# A Nanobody Against a Bacterial Rhodanese-Related Sulfurtransferase: Chemistry at a Mixed-Charge Site

The target is a rhodanese-related sulfurtransferase from Bacteria, and the binder is a nanobody of 120 residues. Both the structures and the binding outcomes described here were computed by a prediction model; none was measured in the laboratory.

Target sequence: MDALQELQRWYRSQCDGDWEHGCGVEIGTLDNPGWRVSINLVDTDLAEQPFAEVQRLEHETDWIHCRVRDGKWEGHGGPFMLEEILRTFLAWAAQSQTV

Starting nanobody sequence: DVQLVESGGGLVQPGGSLRLSCAASGDDFILFTMGWYRQAPGKQRELVATIKLFGGTDYADSVKGRFTISRDNAKNTVYLQMNSLRPEDTAVYYCNARESVNSDRREDYWGQGTLVTVSS

Folding the sequences together gives this model.
Amino acid sequence: MDALQELQRWYRSQCDGDWEHGCGVEIGTLDNPGWRVSINLVDTDLAEQPFAEVQRLEHETDWIHCRVRDGKWEGHGGPFMLEEILRTFLAWAAQSQTV
Amino acid sequence: DVQLVESGGGLVQPGGSLRLSCAASGDDFILFTMGWYRQAPGKQRELVATIKLFGGTDYADSVKGRFTISRDNAKNTVYLQMNSLRPEDTAVYYCNARESVNSDRREDYWGQGTLVTVSS
Repeated sequence: MDALQELQRWYRSQCDGDWEHGCGVEIGTLDNPGWRVSINLVDTDLAEQPFAEVQRLEHETDWIHCRVRDGKWEGHGGPFMLEEILRTFLAWAAQSQTV
Repeated sequence: DVQLVESGGGLVQPGGSLRLSCAASGDDFILFTMGWYRQAPGKQRELVATIKLFGGTDYADSVKGRFTISRDNAKNTVYLQMNSLRPEDTAVYYCNARESVNSDRREDYWGQGTLVTVSS
């Protein structure tokens, strides 16, 4: 499945008439350059799910850093890494659904 | 949040060299553009140099060719090598961390500063 389609399905699955009124999913750019993805986990099915930090900082264009902090999943990466950031989140989110 | 602690300032003769260090505490060093600013007495704080995660640098015209900014991401540290120092380089030097996110809510964090005096 396309990462954008999969993100949309996850987003829709968390909408309950309340959660989506906050900053649910934000995608923006970095002046490095690169991408930032911020996903609000509070009151989602991921709120208590542990996430092992992902960090590869060895390549200027292919770097990625993902972690959970302060109730948010945050991914950052180089200019070509937006899809990998999203797939990192979605792979982790899918673990909740198999249990 | 990030806390920044500068070191390496001092008294040096014209033509001399100093190396400033800025140690960052916190998890997010890679998410900041790091920089050095300076403020001489009675003057506005001015940009000296910036460095991005993978070494993209920018320098004020007044220091080009004399100062070199570098960063060690493994140690969460940024450096300013200052060569061929002149009396007009005398200032308090501040380390800065600016969030790399392109947003009007972008934040800057500042150290307390380290004094550099260039005098005969």

Residues are numbered sequentially along each chain, so the nanobody numbers do not follow an antibody scheme.

The target's site combines strands and loops. Its strands supply T29, R36, H65, R67, R69, E74 and H76, and its loops supply L30, D31, N32, E53, L57, E58, H59, E60 and W63. Basic residues (R36, R67, R69), acidic ones (D31, E53, E58, E60) and a hydrophobic group (L30, L57, W63) therefore lie close together.

In the starting model, all three binder loops touched this surface. In CDR1, D28 formed salt bridges with the target's R67 and R69, I30 packed against L57 and H65, and L31 packed against H76. In CDR2, K52 hydrogen-bonded to the backbone of D31, L53 packed against W63, and F54 lay against L57, H59, E60 and W63. In CDR3, S100 and N102 paired backbone to backbone with D31 and T29, V101 packed against R36, and R106 formed a salt bridge with D31.

Each design below carried its edits on the reference, meaning the best design up to that point. The starting nanobody was the first reference.

## 1. S100H and R106N

This design carried two CDR3 edits, S100H and R106N. It was predicted to destabilize the complex, so the reference stayed as it was. In the reference, the binder's S100 packed against the target's L30 and paired with the backbone of D31, while R106 formed a salt bridge with D31. The new side chains could not be placed with confidence. One likely factor is that N106 has no charge with which to replace the salt bridge to the acidic D31.

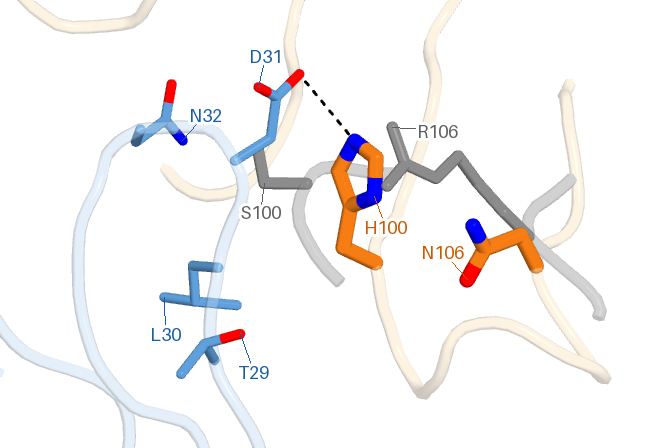
S100H and R106N in the binder, with the old side chains in gray, the new ones in orange, and the target's T29, L30, D31 and N32 in blue. Dashes in these pictures mark polar contacts in a single prediction; the description keeps to bonds found in a majority of the models.

## 2. L53I and N102W

L53I in CDR2 was combined with N102W in CDR3. The pair was expected to reduce affinity, and the reference was kept. L53 had packed against the target's W63. N102 had hydrogen-bonded to T29 through both backbone and side chain, and had packed against T29, L30 and D31. The model gave no reliable placement for either replacement. Tryptophan is much larger and less polar than asparagine, which may have suited this closely contacted, polar position poorly.

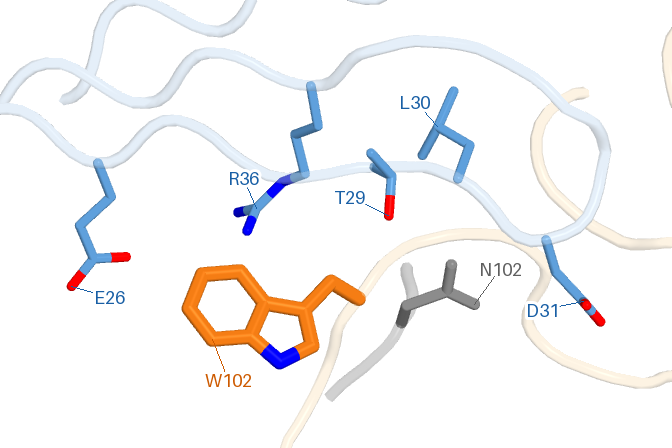
N102W in the binder, near the target's E26, T29, L30, D31 and R36.

## 3. S100I and D104P

Two more CDR3 edits followed, S100I and D104P. The predicted effect was positive, and this design became the new reference. I100 kept both the packing on the target's L30 and the backbone pairing with D31, and the neighboring V101 now packed on L30 as well. K52 lost its hydrogen bond to the backbone of D31. Position 104 had no steady target contact before or after. The larger hydrophobic side chain at 100 probably suited L30 better than serine did, though D104P may also have contributed.

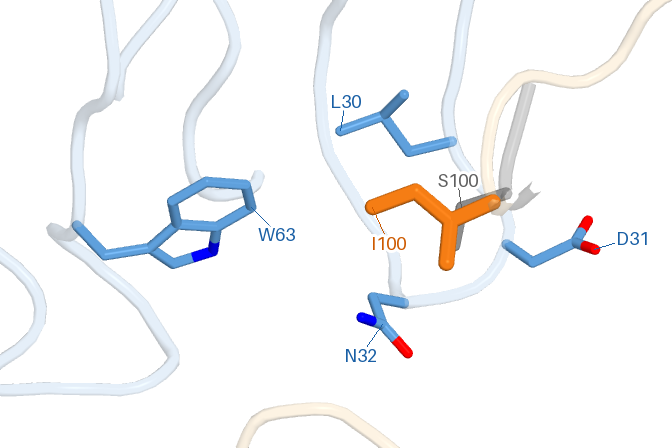
S100I in the binder, beside the target's L30, D31, N32 and W63.

## 4. F54L and R106K

The next edits were F54L in CDR2 and R106K in CDR3. Together they were predicted to be deleterious, and the reference did not change. L54 still packed against the target's L57, E60 and W63 but no longer reached H59. K106 preserved the salt bridge with D31. Elsewhere, N102 lost its hydrogen bonds to T29 and its packing there. Because the charge at 106 was conserved, the smaller, non-aromatic side chain at 54 is the more likely weakness, but the edits were not tested apart.

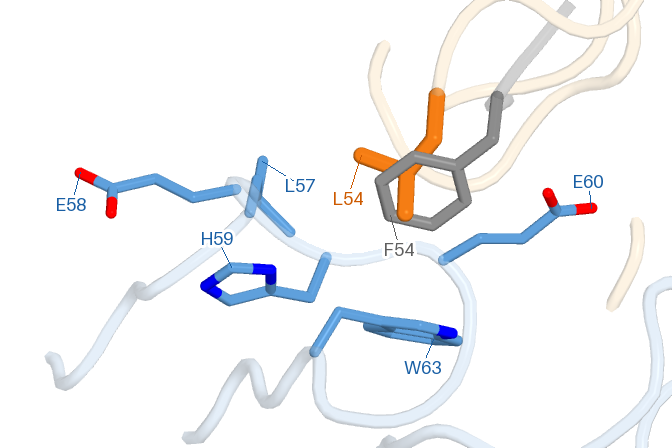
F54L in the binder, against the target's L57, E58, H59, E60 and W63.

## 5. V101E and N102Q

Here two adjacent CDR3 residues changed, V101E and N102Q. The design was expected to hurt binding and was not carried forward. E101 still packed on the target's L30 and R36, and it gained a hydrogen bond to H76. Q102 kept a hydrogen bond to T29 and its packing on L30 and D31, but lost the backbone pairing with T29 and the packing there. K52 also stopped packing on N32. These mixed gains and losses do not clearly explain the result; placing a charged group against the hydrophobic L30 may have carried a cost.

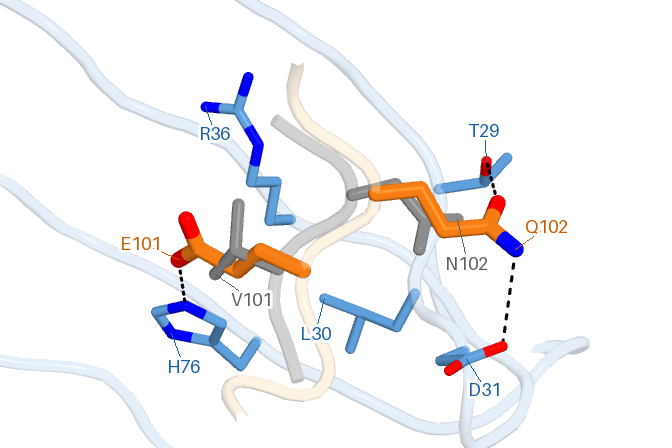
V101E and N102Q in the binder, near the target's T29, L30, D31, R36 and H76.

## 6. L53Y, N102K and R105D

This design combined L53Y in CDR2 with N102K and R105D in CDR3. It was predicted to stabilize the complex and became the reference. Y53 packed on the target's L57 instead of W63. K102 kept a hydrogen bond to T29 and its packing on L30 and D31, though the backbone pairing with T29 was gone. D105 made no steady contact, as R105 had made none. Elsewhere, the binder's D28 gained a hydrogen bond to H65 and packing there, but came close to the like-charged E53, and V101 lost its packing on L30. A plausible benefit is the positive charge of K102 beside the acidic D31, although the three edits cannot be separated.

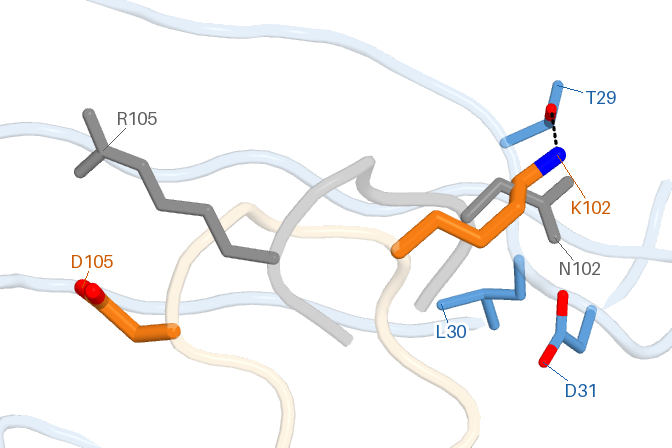
N102K and R105D in the binder, with the target's T29, L30 and D31.

## 7. G56R, V101Y, S103G and E107K

Four edits came together: G56R in CDR2, and V101Y, S103G and E107K in CDR3. They were expected to enhance affinity, and the design replaced the reference. G56 had no steady partner, whereas R56 packed on the target's E60 and formed a salt bridge with it. V101 had packed only on R36; Y101 packed on L30, R36 and H76 and hydrogen-bonded to H76. Positions 103 and 107 remained without steady contacts. The opposite charges at R56 and E60, and the larger aromatic side chain at 101, both probably helped, but their shares are unknown.

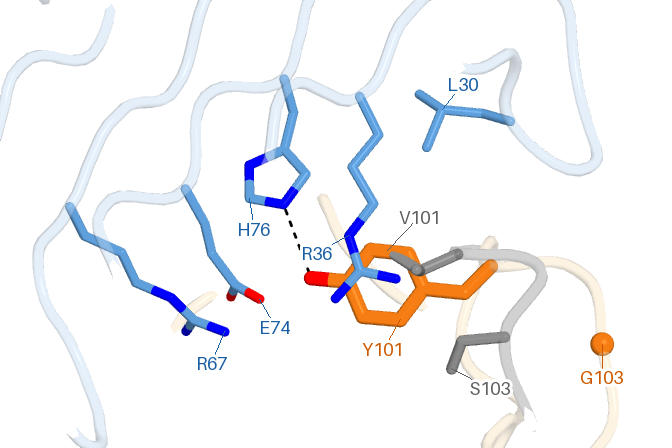
V101Y and S103G in the binder, near the target's L30, R36, R67, E74 and H76.

## 8. D28I, Y53W, F54L and I100N

Edits in all three loops were joined: D28I, Y53W, F54L and I100N. The design was predicted to destabilize the complex strongly, and the reference stood. In that reference, D28 formed salt bridges with the target's R67 and R69, Y53 packed on L57, F54 covered L57, H59, E60 and W63, and I100 packed on L30 and N32. None of the four replacements was placed with confidence. Isoleucine at 28 cannot form salt bridges with the two arginines, which is one probable reason among several.

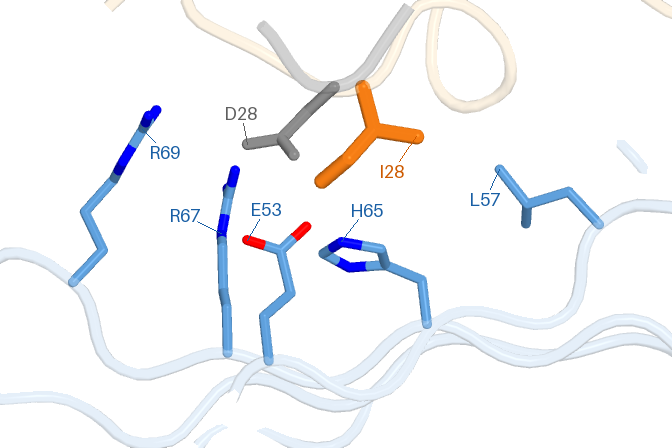
D28I in the binder, facing the target's E53, L57, H65, R67 and R69.

## 9. K52S and I100N

K52S in CDR2 was paired with I100N in CDR3. A large negative effect was predicted, and the edits were dropped. K52 had made only glancing contact with the target's D31 and N32, and S52 made no steady contact at all. N100 retained the packing on L30 and N32 and the backbone pairing with D31. Further away, D28 lost its hydrogen bond to H65, I30 its packing on H65, and F54 its packing on L57. Polar asparagine is probably a poorer neighbor for L30 than isoleucine, even with the same contacts listed, but K52S may share the blame.

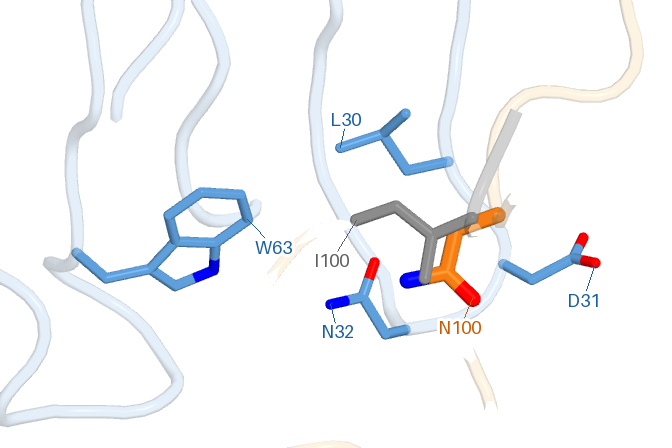
I100N in the binder, beside the target's L30, D31, N32 and W63.

## 10. L31Q and K102W

This design changed CDR1 with L31Q and CDR3 with K102W. It was expected to reduce affinity greatly, so the reference was retained. Q31 exchanged packing on the target's H76 for hydrogen bonds to H65 and H76. W102 paired with the backbone of T29 but lost the side-chain hydrogen bond there and the packing on L30 and D31. D27 gained a salt bridge with R67, and K52 a hydrogen bond to the backbone of D31. Against that, D28 lost its salt bridge with R69 and its packing on R67, and Y101 its hydrogen bond to H76. Removing the lysine's positive charge near D31 probably hurt, though L31Q was present too.

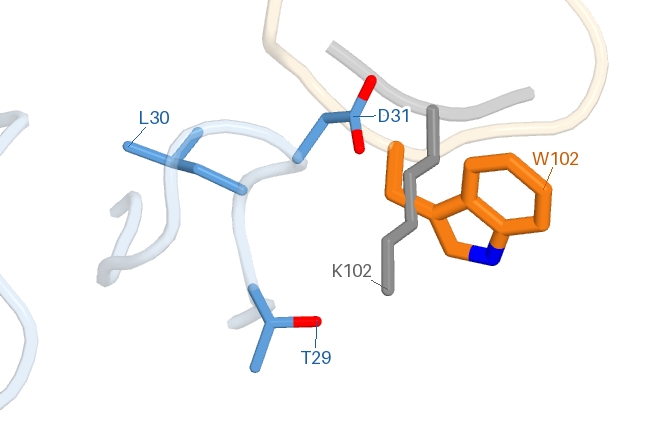
K102W in the binder, with the target's T29, L30 and D31.

## 11. D28W, F54Y, R56V and R106Y

Four positions changed: D28W in CDR1, F54Y and R56V in CDR2, and R106Y in CDR3. The combination was predicted to be highly deleterious and was set aside. W28 packed on the target's E53, Q55 and H65 but gave up the salt bridges with R67 and R69. Y54 kept H59, E60 and W63 and hydrogen-bonded to the backbone of L57. V56 and Y106 made no steady contact, ending the salt bridges with E60 and D31. New bonds from D27 to R67 and from K52 to the backbone of D31 appeared, while Y101 lost H76 and K102 lost its hydrogen bond to T29. Losing charged side chains at three positions is the likeliest broad cause.

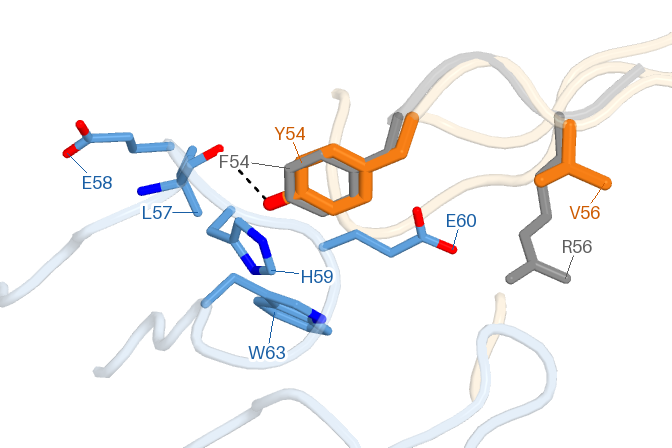
F54Y and R56V in the binder, against the target's L57, E58, H59, E60 and W63.

## 12. D28A, R98G and Y101L

D28A in CDR1 accompanied R98G and Y101L in CDR3. The predicted effect was negative, and the reference remained. A28 kept only packing on the target's H65. L101 packed on R36 alone, without the contacts to L30 and H76. Position 98 had no steady contact in either version. D27 formed a salt bridge with R67 and I100 packed on W63, but R106 lost its salt bridge with D31. Alanine's lack of charge probably weakened the match to R67 and R69; the loss of the tyrosine may have added to this.

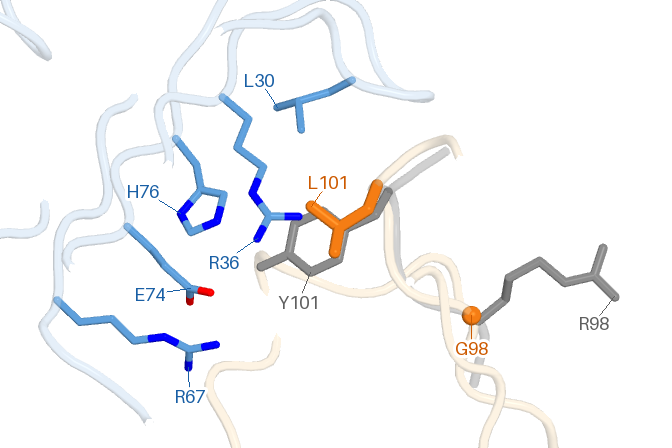
R98G and Y101L in the binder, near the target's L30, R36, R67, E74 and H76.

## 13. D28R and I100D

D28R reversed a charge in CDR1, and I100D introduced one in CDR3. The pair was predicted to destabilize the complex by a wide margin and was not adopted. R28 formed a salt bridge with the target's E74 but sat close to the like-charged R67. D100 kept the backbone pairing with D31, yet its own negative charge now lay near that residue, and its packing moved to D31 and N32. D27 gained a salt bridge with R67, while I30, Y53 and Y101 lost contacts with H65, L57 and H76 respectively. Like-charge repulsion at both edited positions is a reasonable explanation.

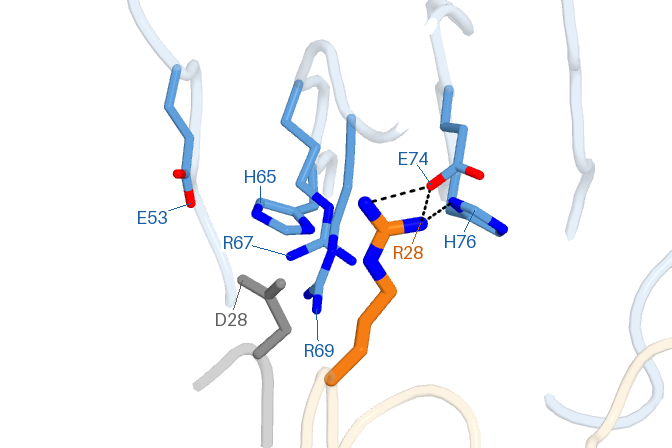
D28R in the binder, facing the target's E53, H65, R67, R69, E74 and H76.

## 14. I100L and Y101L

Two neighboring CDR3 residues both became leucine, I100L and Y101L. The design was expected to hurt binding, leaving the reference in place. L100 reproduced the packing on the target's L30 and N32 and the backbone pairing with D31. L101 kept R36 but lost L30 and H76, including the hydrogen bond to H76. L31 newly packed on W63, and K52 hydrogen-bonded to the backbone of D31. Leucine has neither the aromatic ring nor the hydroxyl of tyrosine, which probably made the change at 101 costly.

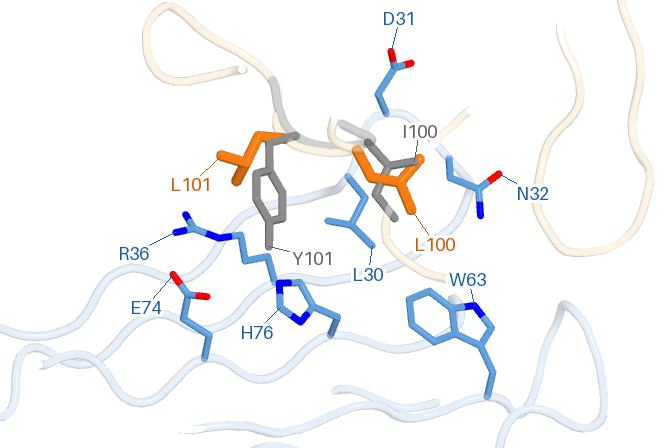
I100L and Y101L in the binder, with the target's L30, D31, N32, R36, W63, E74 and H76.

## 15. I30V and I100L

This design made two conservative edits, I30V in CDR1 and I100L in CDR3. It was nonetheless predicted to be deleterious, and the reference was kept. V30 still packed on the target's L57, W63 and H65, and L100 matched the contacts of I100. L31 gained packing on W63, and K52 a hydrogen bond to the backbone of D31. The visible losses were at the unedited Y101, which no longer touched L30 or H76. The contacts do not show why such small edits had this effect.

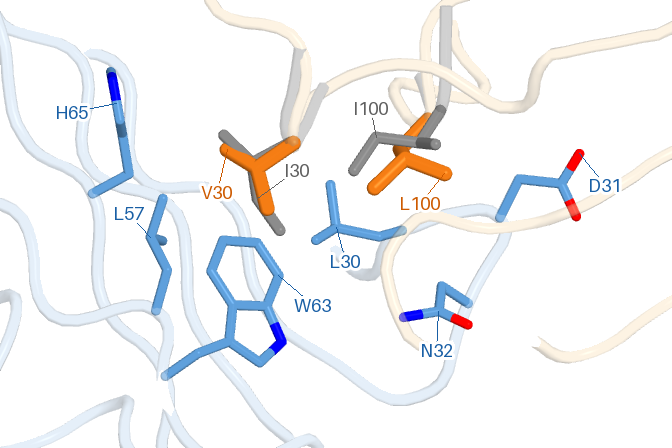
I30V and I100L in the binder, near the target's L30, D31, N32, L57, W63 and H65.

## 16. G26M and E99S

G26M in CDR1 and E99S in CDR3 were introduced together. They were predicted to be beneficial, and the design became the reference. Neither position had a steady target contact before or after the edit. Elsewhere, D105 gained packing on the target's R36, while D28 lost its packing on R67. These small shifts do not explain the improvement, and nothing separates the two edits.

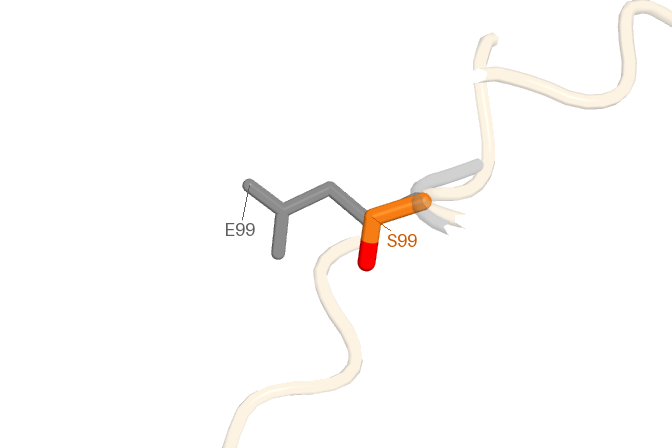
E99S in the binder, with no target residue close enough to be drawn.

## 17. D27Q, Y53W and I100L

The edits were D27Q in CDR1, Y53W in CDR2 and I100L in CDR3. The complex was expected to lose affinity, so the reference was unchanged. Q27 replaced a salt bridge with the target's R69 by a hydrogen bond and packing. W53 extended from L57 to E60 and W63, but F54 lost its packing on L57 and W63. L100 no longer packed on N32, and K52 lost its hydrogen bond to that residue. Y101 gained a hydrogen bond to E74. The lost negative charge at 27 may have mattered, although three edits came together.

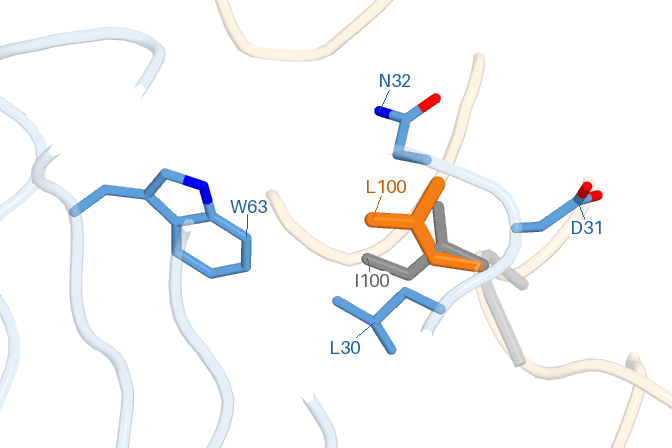
I100L in the binder, beside the target's L30, D31, N32 and W63.

## 18. D28N and Y101L

D28N in CDR1 was joined to Y101L in CDR3. A large loss of stability was predicted, and the design was not carried forward. N28 kept the hydrogen bond to the target's H65 but lost the salt bridges with R67 and R69. L101 made only slight contact with L30, R36 and H76. I30, I100 and D105 also lost packing on H65, L30 and R36. Asparagine is similar in size to aspartate but neutral, so the missing charge probably contributed, alongside the smaller side chain at 101.

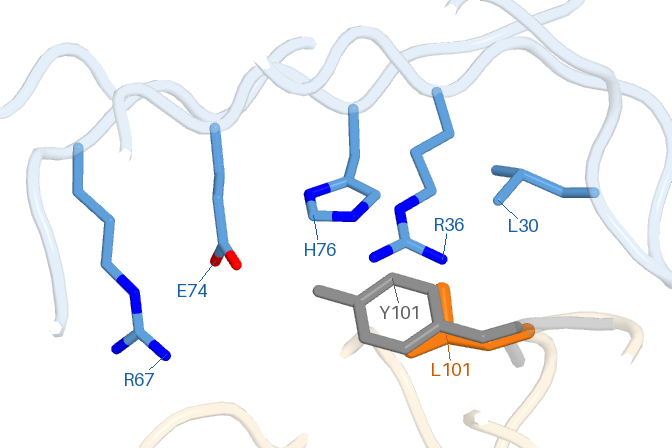
Y101L in the binder, near the target's L30, R36, R67, E74 and H76.

## 19. Y53G, I100Y and Y101L

The last design combined Y53G in CDR2 with I100Y and Y101L in CDR3. It was predicted to be strongly deleterious, and the reference held. Y53 had packed on the target's L57, I100 on L30 and N32, and Y101 on L30, R36 and H76. No replacement had a trustworthy placement. Glycine has no side chain to cover L57, which may be part of the cause.

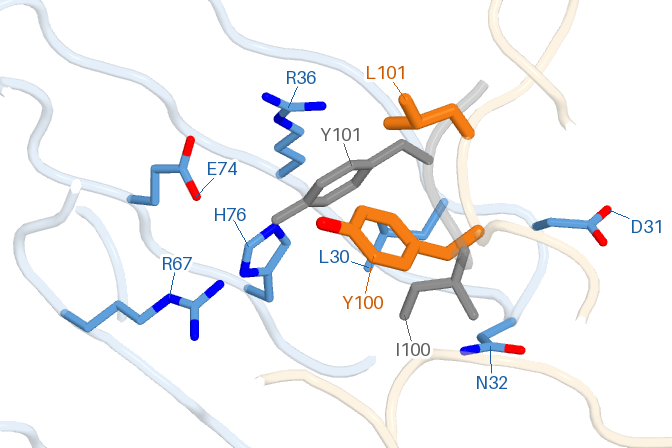
I100Y and Y101L in the binder, with the target's L30, D31, N32, R36, R67, E74 and H76.

## The Final Design

The best design overall was the one from section 16, predicted to bind far more favorably than the starting nanobody.

Final nanobody sequence: DVQLVESGGGLVQPGGSLRLSCAASMDDFILFTMGWYRQAPGKQRELVATIKYFGRTDYADSVKGRFTISRDNAKNTVYLQMNSLRPEDTAVYYCNARSIYKGPDRKDYWGQGTLVTVSS

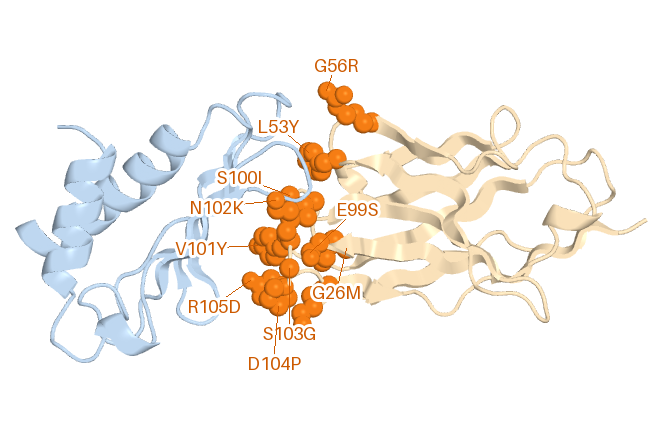
The whole final complex, with the target in pale blue, the binder in pale orange, and the side chains that differ from the start as orange spheres.

## What This Target Wants from a Binder

The predictions favor matching each part of this mixed surface with its opposite. Near the target's R67 and R69, they favor an acid at binder position 28: isoleucine, tryptophan, alanine, arginine and asparagine all appeared in designs that fared worse, though always with other edits. An acid at 27 also faces R69, and D105 forms a salt bridge with R36 in the final model.

Beside the target's acidic residues, basic side chains look preferable: R56 for E60 and K102 near D31. Tryptophan at 102 failed to help in two combinations. The evidence at 106 is less clear, because lysine preserved the charge in a losing design and the final model shows no steady contact there.

Around L57, H59, E60 and W63, phenylalanine at 54 is favored over leucine or tyrosine, and tyrosine at 53 over the alternatives tried. At 100, isoleucine beside L30 was preferred; leucine, despite similar contacts, appeared only in losing combinations, as did asparagine, aspartate and tyrosine. At 101, tyrosine reaches L30, R36 and H76, and leucine repeatedly made fewer contacts.

The main things to avoid are neutralizing or reversing the charge at 28, placing an acid at 100 near D31, and shrinking the side chain at 101. Most edits were tested in groups, so these remain preferences rather than isolated effects. The gain with G26M and E99S is also a reminder that contacts alone do not account for every prediction.